User: The target is a primase-like DNA-binding domain-containing protein from Staphylococcus, possibly just one domain of it.

Target sequence: INMDFKKFIIPQVSAKMLEEYKQDNDPVYDFKVVEFDTWNVDKVSQAIVYYRYKLFCENSGYRPLSERKFYKTFEQHLSKKWRKDRARYYSVSDLQNKVGYFEPTLLPNGEPRQSYIKVV

Starting antibody Fv, numbered sequentially along each chain: VH: QVQLVQSGGGVVQPGRSLKLSCLASGYTLEKSMMNWVKQRPGRGLEWIGRIIFINGRIHYNQDFKDRFTISRDKSKNTLYLQMNSLRPEDTAVYYCARQRPLDRMDWGQGTLVTVSS VL: DIQMTQSPSTLSASVGDRVTITCKASENVIKLLSWYQQKPGKAPKLLIYGASTLDTGVPSRFSGSGSGTDFTLTISSLQPDDFATYYCGQHYGIPITFGQGTKVEVK

Computed backbone of the complex, before any changes:
Amino acid sequence: INMDFKKFIIPQVSAKMLEEYKQDNDPVYDFKVVEFDTWNVDKVSQAIVYYRYKLFCENSGYRPLSERKFYKTFEQHLSKKWRKDRARYYSVSDLQNKVGYFEPTLLPNGEPRQSYIKVV
Amino acid sequence: QVQLVQSGGGVVQPGRSLKLSCLASGYTLEKSMMNWVKQRPGRGLEWIGRIIFINGRIHYNQDFKDRFTISRDKSKNTLYLQMNSLRPEDTAVYYCARQRPLDRMDWGQGTLVTVSS
Amino acid sequence: DIQMTQSPSTLSASVGDRVTITCKASENVIKLLSWYQQKPGKAPKLLIYGASTLDTGVPSRFSGSGSGTDFTLTISSLQPDDFATYYCGQHYGIPITFGQGTKVEVK
């Protein structure tokens, strides 16, 4: 999926119409709305977000973006309520209960992981 | 309480159409993926398809795509299943189900459709 | 399509029995498997998701295990409320598919 539509300016198309087009053609945005935005978490590792995105793609018949392209695209959709920083995690099961299944080895106990952290 | 309330079923003759409704009570479906599932008497569960409520994107089970259409009305917080050219084998209970994170479903009470010749 | 096969189809048991139901997927679904309970005239009720996680309010006598293609639902001590039909369902791929069901009935 090409996420450079912001650089493609269509004459006479409002910003609202362009945003609706992005939403209709963007599996990363779909994932954010139906999964990420429903998670009741203060922080979550980037690797876990990508893992869940890949599962969403499998369940929806999409071919997932590469990890690097996913982060770039996903972060374009993130609100100012989220920032990137390292965070530590001490319970795989606590996070799985909030975001769904992911491979436990993606979340090593107590090690810093690049994360999306909700701004207070 | 939050519930999915279904309606629109009944007894119909072969060749007729029905439109089933599924209304969310106590919450909005805006950020939900919503499913329709068929259960024939004494038989297992068959997934019909799923809609992402906010943008209307639909994925169908190919077995149903030719005669069944999923739709929604955002202003009424309601999901629909349009069933056309009904056959006796379409006799079943039809469930709508809200898909919480991809690995869970919460089900409505079901709507019985009876197609008798 | 990912085929889900349950066994047994019917199981006769008494209150207090340990009940085991198996579900086999035709393809690897990792842990994206759920178990549902259904009583006559009622909608399916989620019991277990993620292969082994109990849904809120589900009694601890229910447990799930497995990964990949082979999954098990266990009721450690069957109660009168547990006579019902049980279904597994995979949420890894589309179409979403379910086992044919296992009816647990009074011996």

Model: All structures and effects here are computed predictions, and none is confirmed by experiment.

User: What does changing heavy leucine 102 to tyrosine do?

Model: Leu102, in CDR-H3, starts with no stable target contact. Predicted affinity is essentially unchanged. The tyrosine reaches target Gly100, apparently too little to matter.

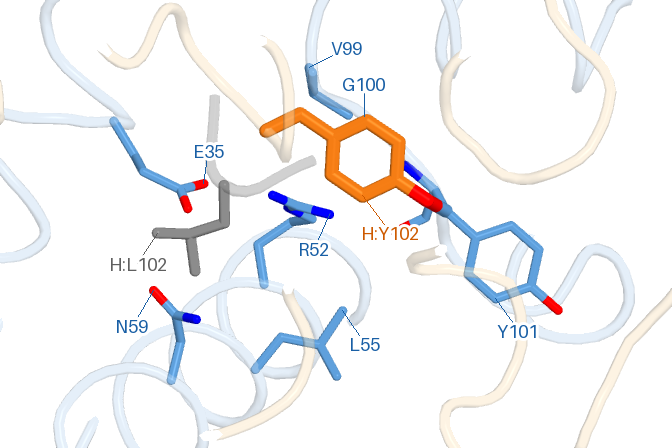
Heavy leucine 102 to tyrosine near target Arg52 and Gly100, with the old side chain gray, the new one orange and target residues blue. Here and below, any dashes link polar atoms that lie close in one sampled model; the text counts only contacts that most of the models share.

User: And heavy leucine 102 to threonine?

Model: Replacing the same unengaged leucine, this mutant comes out level in the prediction. Threonine grazes target Arg52, and heavy Arg57 loses a hydrogen bond to the backbone of target Gln23. The position seems tolerant at this stage.

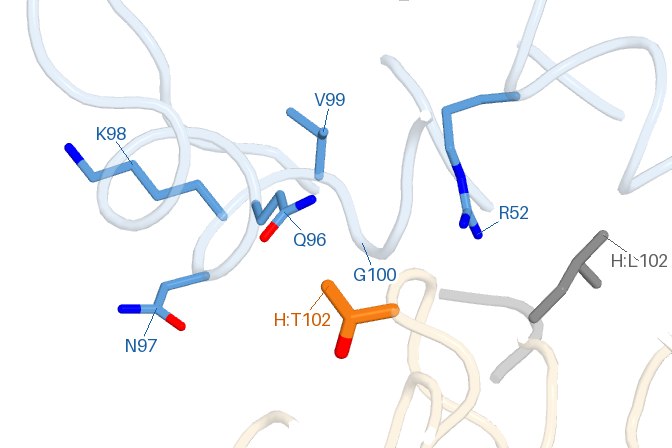
Heavy leucine 102 to threonine near target Arg52 and Val99, with the old binder superimposed on the new pose.

User: What about heavy asparagine 55 to serine?

Model: Asn55, in CDR-H2, hydrogen-bonds to target Asp30. Predicted affinity rises, making this the best design so far. Serine keeps the bond, and heavy Ile52 gains contact with target Phe56. A shorter hydrogen-bond donor may let the loop settle closer.

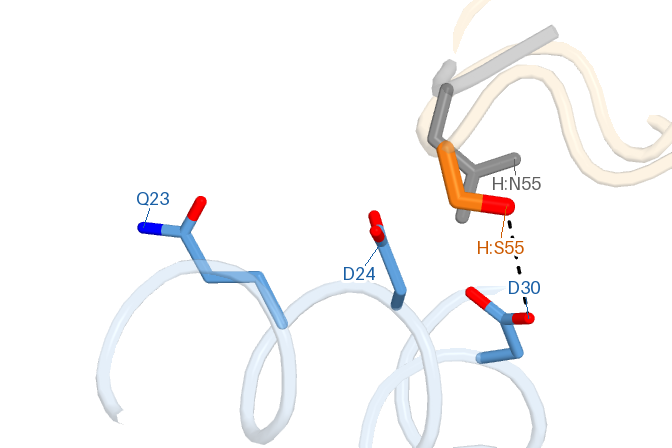
Heavy asparagine 55 to serine beside target Gln23, Asp24 and Asp30.

User: With Ser55 kept, how does heavy serine 32 to asparagine fare?

Model: Ser32, in CDR-H1, only brushes target Val34. The prediction hardly moves. Asparagine is just as peripheral, so its amide probably finds no partner.

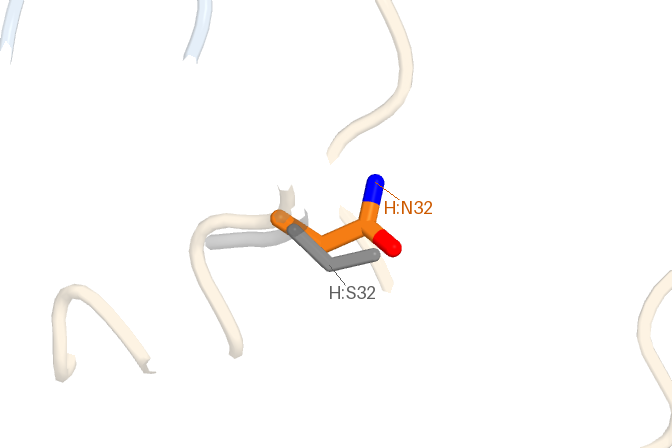
Heavy serine 32 to asparagine, with no target residue close enough to draw.

User: Heavy isoleucine 52 to valine?

Model: Ile52, in CDR-H2, rests against target Asp30 and Phe56. The mutant is predicted to bind about as tightly. Valine, one carbon smaller, keeps Asp30 but loses Phe56, so that contact may not be what explains the gain from Ser55.

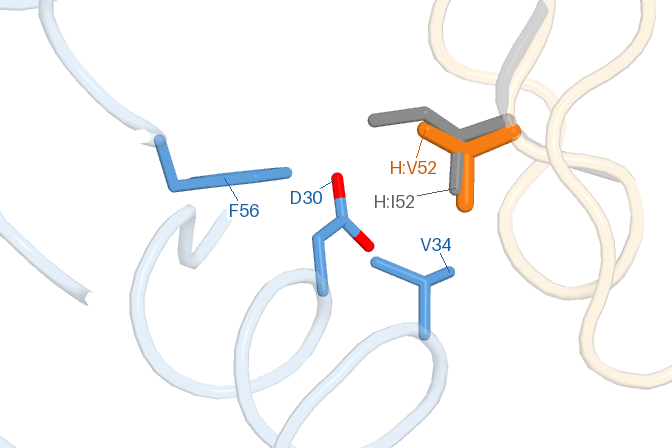
Heavy isoleucine 52 to valine near target Asp30, Val34 and Phe56.

User: What if heavy proline 101 to isoleucine is paired with heavy leucine 102 to phenylalanine?

Model: In the best design so far, Pro101 lies against target Thr38 and Leu102 against target Val99. The pair leaves predicted affinity about where it is. Ile101 takes over Val99, Phe102 meets target Glu35, Arg52, Leu55 and Asn59, and heavy Lys31 reaches target Asp37. The contacts do not explain why this broader footprint brings no gain.

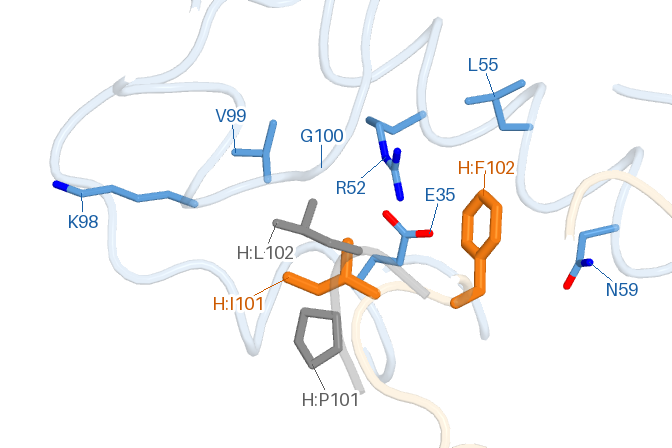
Heavy proline 101 to isoleucine and leucine 102 to phenylalanine near target Arg52, Leu55 and Val99, with the old binder superimposed on the new pose.

User: How about light leucine 32 to tyrosine?

Model: Leu32, in CDR-L1, makes glancing contact with target Leu55 and Tyr101. This mutant comes out behind in the prediction. Tyrosine presses against both and hydrogen-bonds to target Arg52, but light Ile30 loses target Leu55. The ring may crowd out its neighbor.

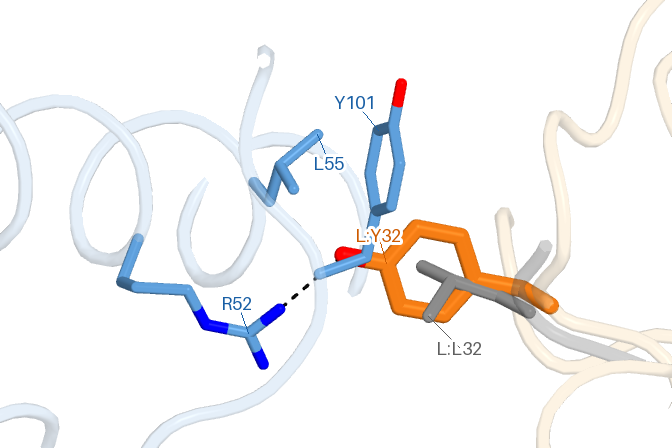
Light leucine 32 to tyrosine beside target Arg52, Leu55 and Tyr101.

User: And heavy lysine 31 to glutamine?

Model: Lys31, in CDR-H1, leans on target Val33. There is no real change in predicted affinity. Glutamine contacts target Thr38 instead, which suggests the positive charge is dispensable.

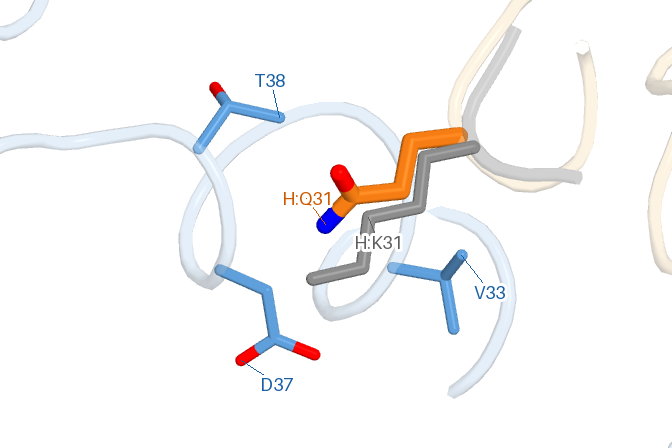
Heavy lysine 31 to glutamine near target Val33, Asp37 and Thr38.

User: What happens with heavy proline 101 to histidine?

Model: Pro101 sits against target Thr38. The mutant is predicted to bind more tightly and becomes the best design so far. The backbone of His101 hydrogen-bonds to target Arg52, heavy Gln99 bonds to target Asn59, and heavy Leu102 moves from target Val99 to Leu55 and Phe56. CDR-H3 seems to reseat against the helix bearing Arg52 through Asn59. Removing proline may not suffice, since the mutant with Ile101 and Phe102 shows no gain.

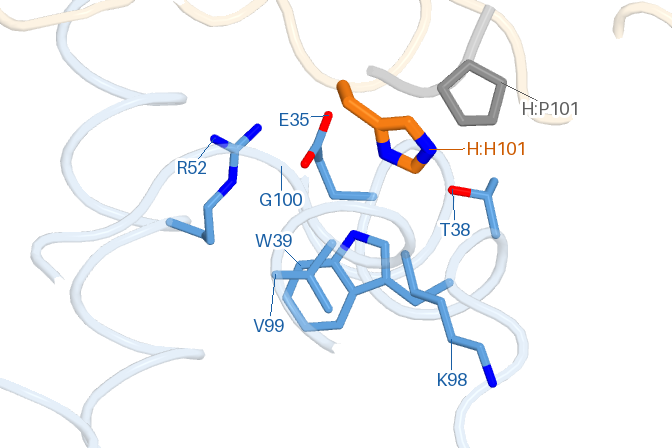
Heavy proline 101 to histidine near target Thr38, Trp39 and Arg52.

User: Carrying His101 forward, what about heavy serine 32 to asparagine with light leucine 32 to phenylalanine?

Model: Heavy Ser32 skims target Val34, and light Leu32 contacts target Leu55. Predicted affinity falls. Asn32 stays marginal, while Phe32 touches target Leu55 and Tyr101. Heavy His101 gains target Trp39, Val99 and a bond to the Lys98 backbone, but heavy Gln99 loses its bond to target Asn59, and light Ile30 again loses Leu55. Asn32 alone is neutral in the earlier design and Tyr32 causes the same Ile30 loss, so the ring is the likelier cause, though it is not isolated here.

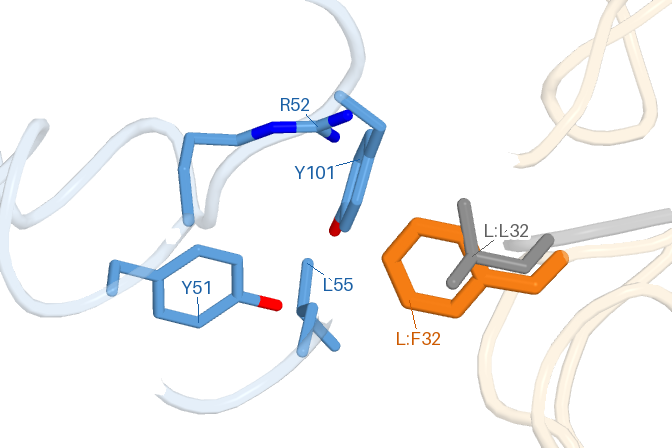
Light leucine 32 to phenylalanine near target Arg52, Leu55 and Tyr101.

User: Heavy arginine 104 to lysine?

Model: Arg104, in CDR-H3, hydrogen-bonds to the backbone of target Asn97. The two designs tie, roughly, in the prediction. Lysine holds no lasting contact, while heavy His101 picks up target Val99. The lost bond may be minor or compensated.

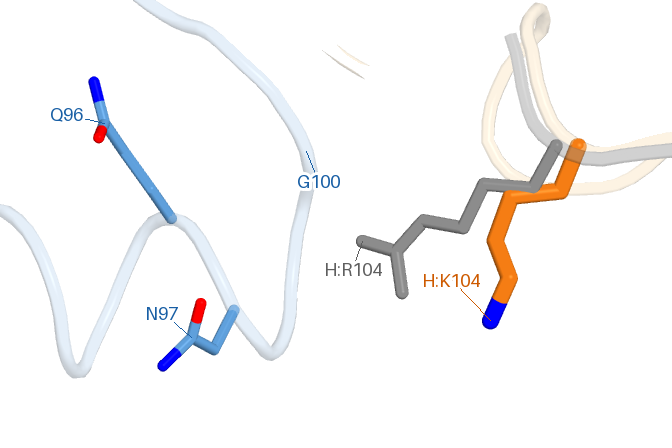
Heavy arginine 104 to lysine near target Gln96, Asn97 and Gly100.

User: What do light threonine 53 to arginine and light isoleucine 96 to threonine do together?

Model: Thr53, in CDR-L2, just reaches target Asn97, and Ile96, in CDR-L3, grazes target Asn59. This mutant comes out ahead in the prediction and is now the best design so far. Arg53 hydrogen-bonds to target Asn97 and to both side chain and backbone of Ser93. Thr96 remains marginal, and heavy Arg50 and His59 lose their bonds to target Ser60. Arginine's reach and multiple donors plausibly suit this polar patch, but neither substitution is tested alone.

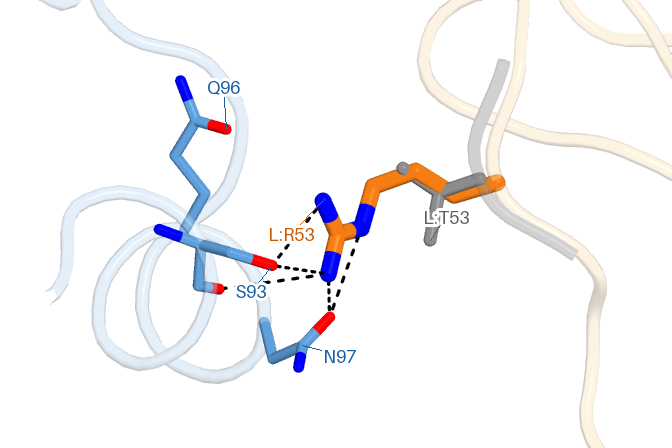
Light threonine 53 to arginine beside target Ser93, Gln96 and Asn97.

User: With both kept, how does heavy serine 32 to glycine do?

Model: Ser32 still has only faint contact with target Val34. Predicted affinity holds steady. Glycine is similarly peripheral, though heavy Lys31 gains a bond to the backbone of target Asp37. As with asparagine, the side chain seems to matter little.

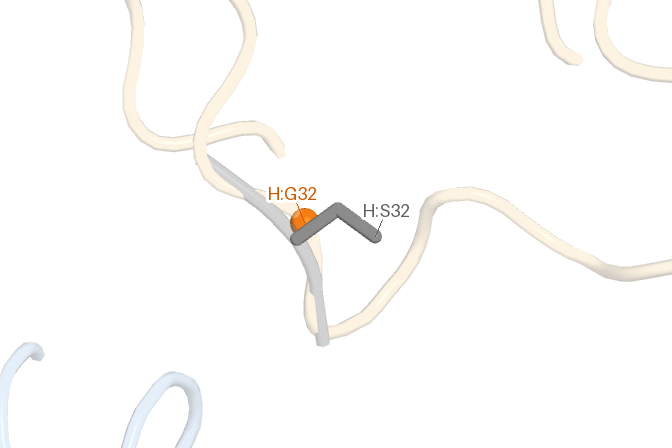
Heavy serine 32 to glycine, with no target residue close enough to draw.

User: And heavy serine 55 to glycine with heavy leucine 102 to valine?

Model: Ser55 bonds to target Asp30, and Leu102 now nestles against target Leu55, Phe56 and Asn59. The mutant is predicted to bind more weakly. Glycine loses the Asp30 bond and only brushes target Asp24. Valine keeps Asn59 and adds a backbone bond to target Glu35, but gives up Leu55 and Phe56. Light Arg53 gains a bond to target Gln96, while heavy His59 loses one to target Tyr62. The missing hydroxyl, the reduced hydrophobic contact or both could be responsible.

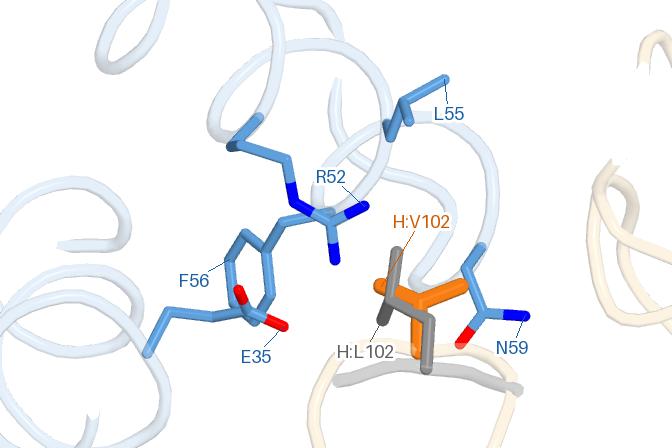
Heavy leucine 102 to valine near target Glu35, Leu55, Phe56 and Asn59.

User: Which design is best overall?

Model: The one with heavy Ser55 and His101 and light Arg53 and Thr96. Its predicted affinity is far above that of the start, and its interface is modelled with confidence.

Final sequence: VH: QVQLVQSGGGVVQPGRSLKLSCLASGYTLEKSMMNWVKQRPGRGLEWIGRIIFISGRIHYNQDFKDRFTISRDKSKNTLYLQMNSLRPEDTAVYYCARQRHLDRMDWGQGTLVTVSS VL: DIQMTQSPSTLSASVGDRVTITCKASENVIKLLSWYQQKPGKAPKLLIYGASRLDTGVPSRFSGSGSGTDFTLTISSLQPDDFATYYCGQHYGIPTTFGQGTKVEVK

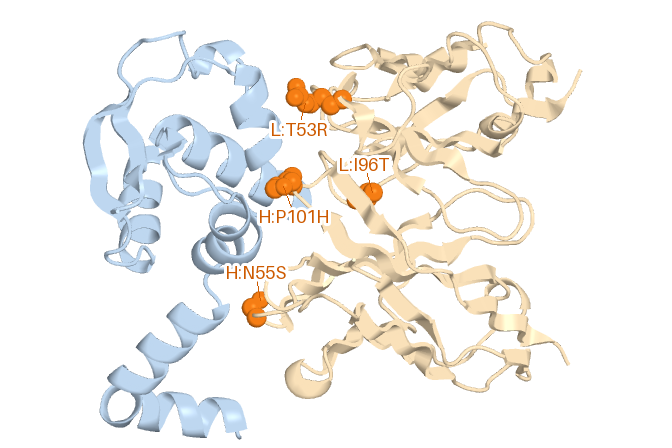
The whole final complex, with the target pale blue, the binder pale orange and side chains that differ from the start as orange spheres.

User: What does this target want from a binder?

Model: The predictions favor polar anchors around a hydrophobic patch. Target Asp30 takes a hydrogen bond from a small donor, serine, at heavy 55 and a salt bridge from heavy Arg57. Target Asn59 bonds to heavy Arg50 and Gln99 and to the backbones of light His91 and Tyr92. Of these anchors, only position 55 is varied, so the others' importance is inferred from the structure.

Histidine is favored at heavy 101, where its backbone bonds to target Arg52 and heavy Leu102 can lie against target Leu55 and Phe56. Aliphatic residues at light 30 and 32 also cover target Leu55. Arginine at light 53, alongside light Thr96, is favored for reaching target Ser93 and Asn97.

Heavy 31, 32, 52 and 104 tolerate the substitutions tried. The predictions disfavor aromatic rings at light 32, and shrinking heavy 55 to glycine together with heavy 102 to valine. Extra contacts alone do not reliably raise predicted affinity, especially when they displace existing ones.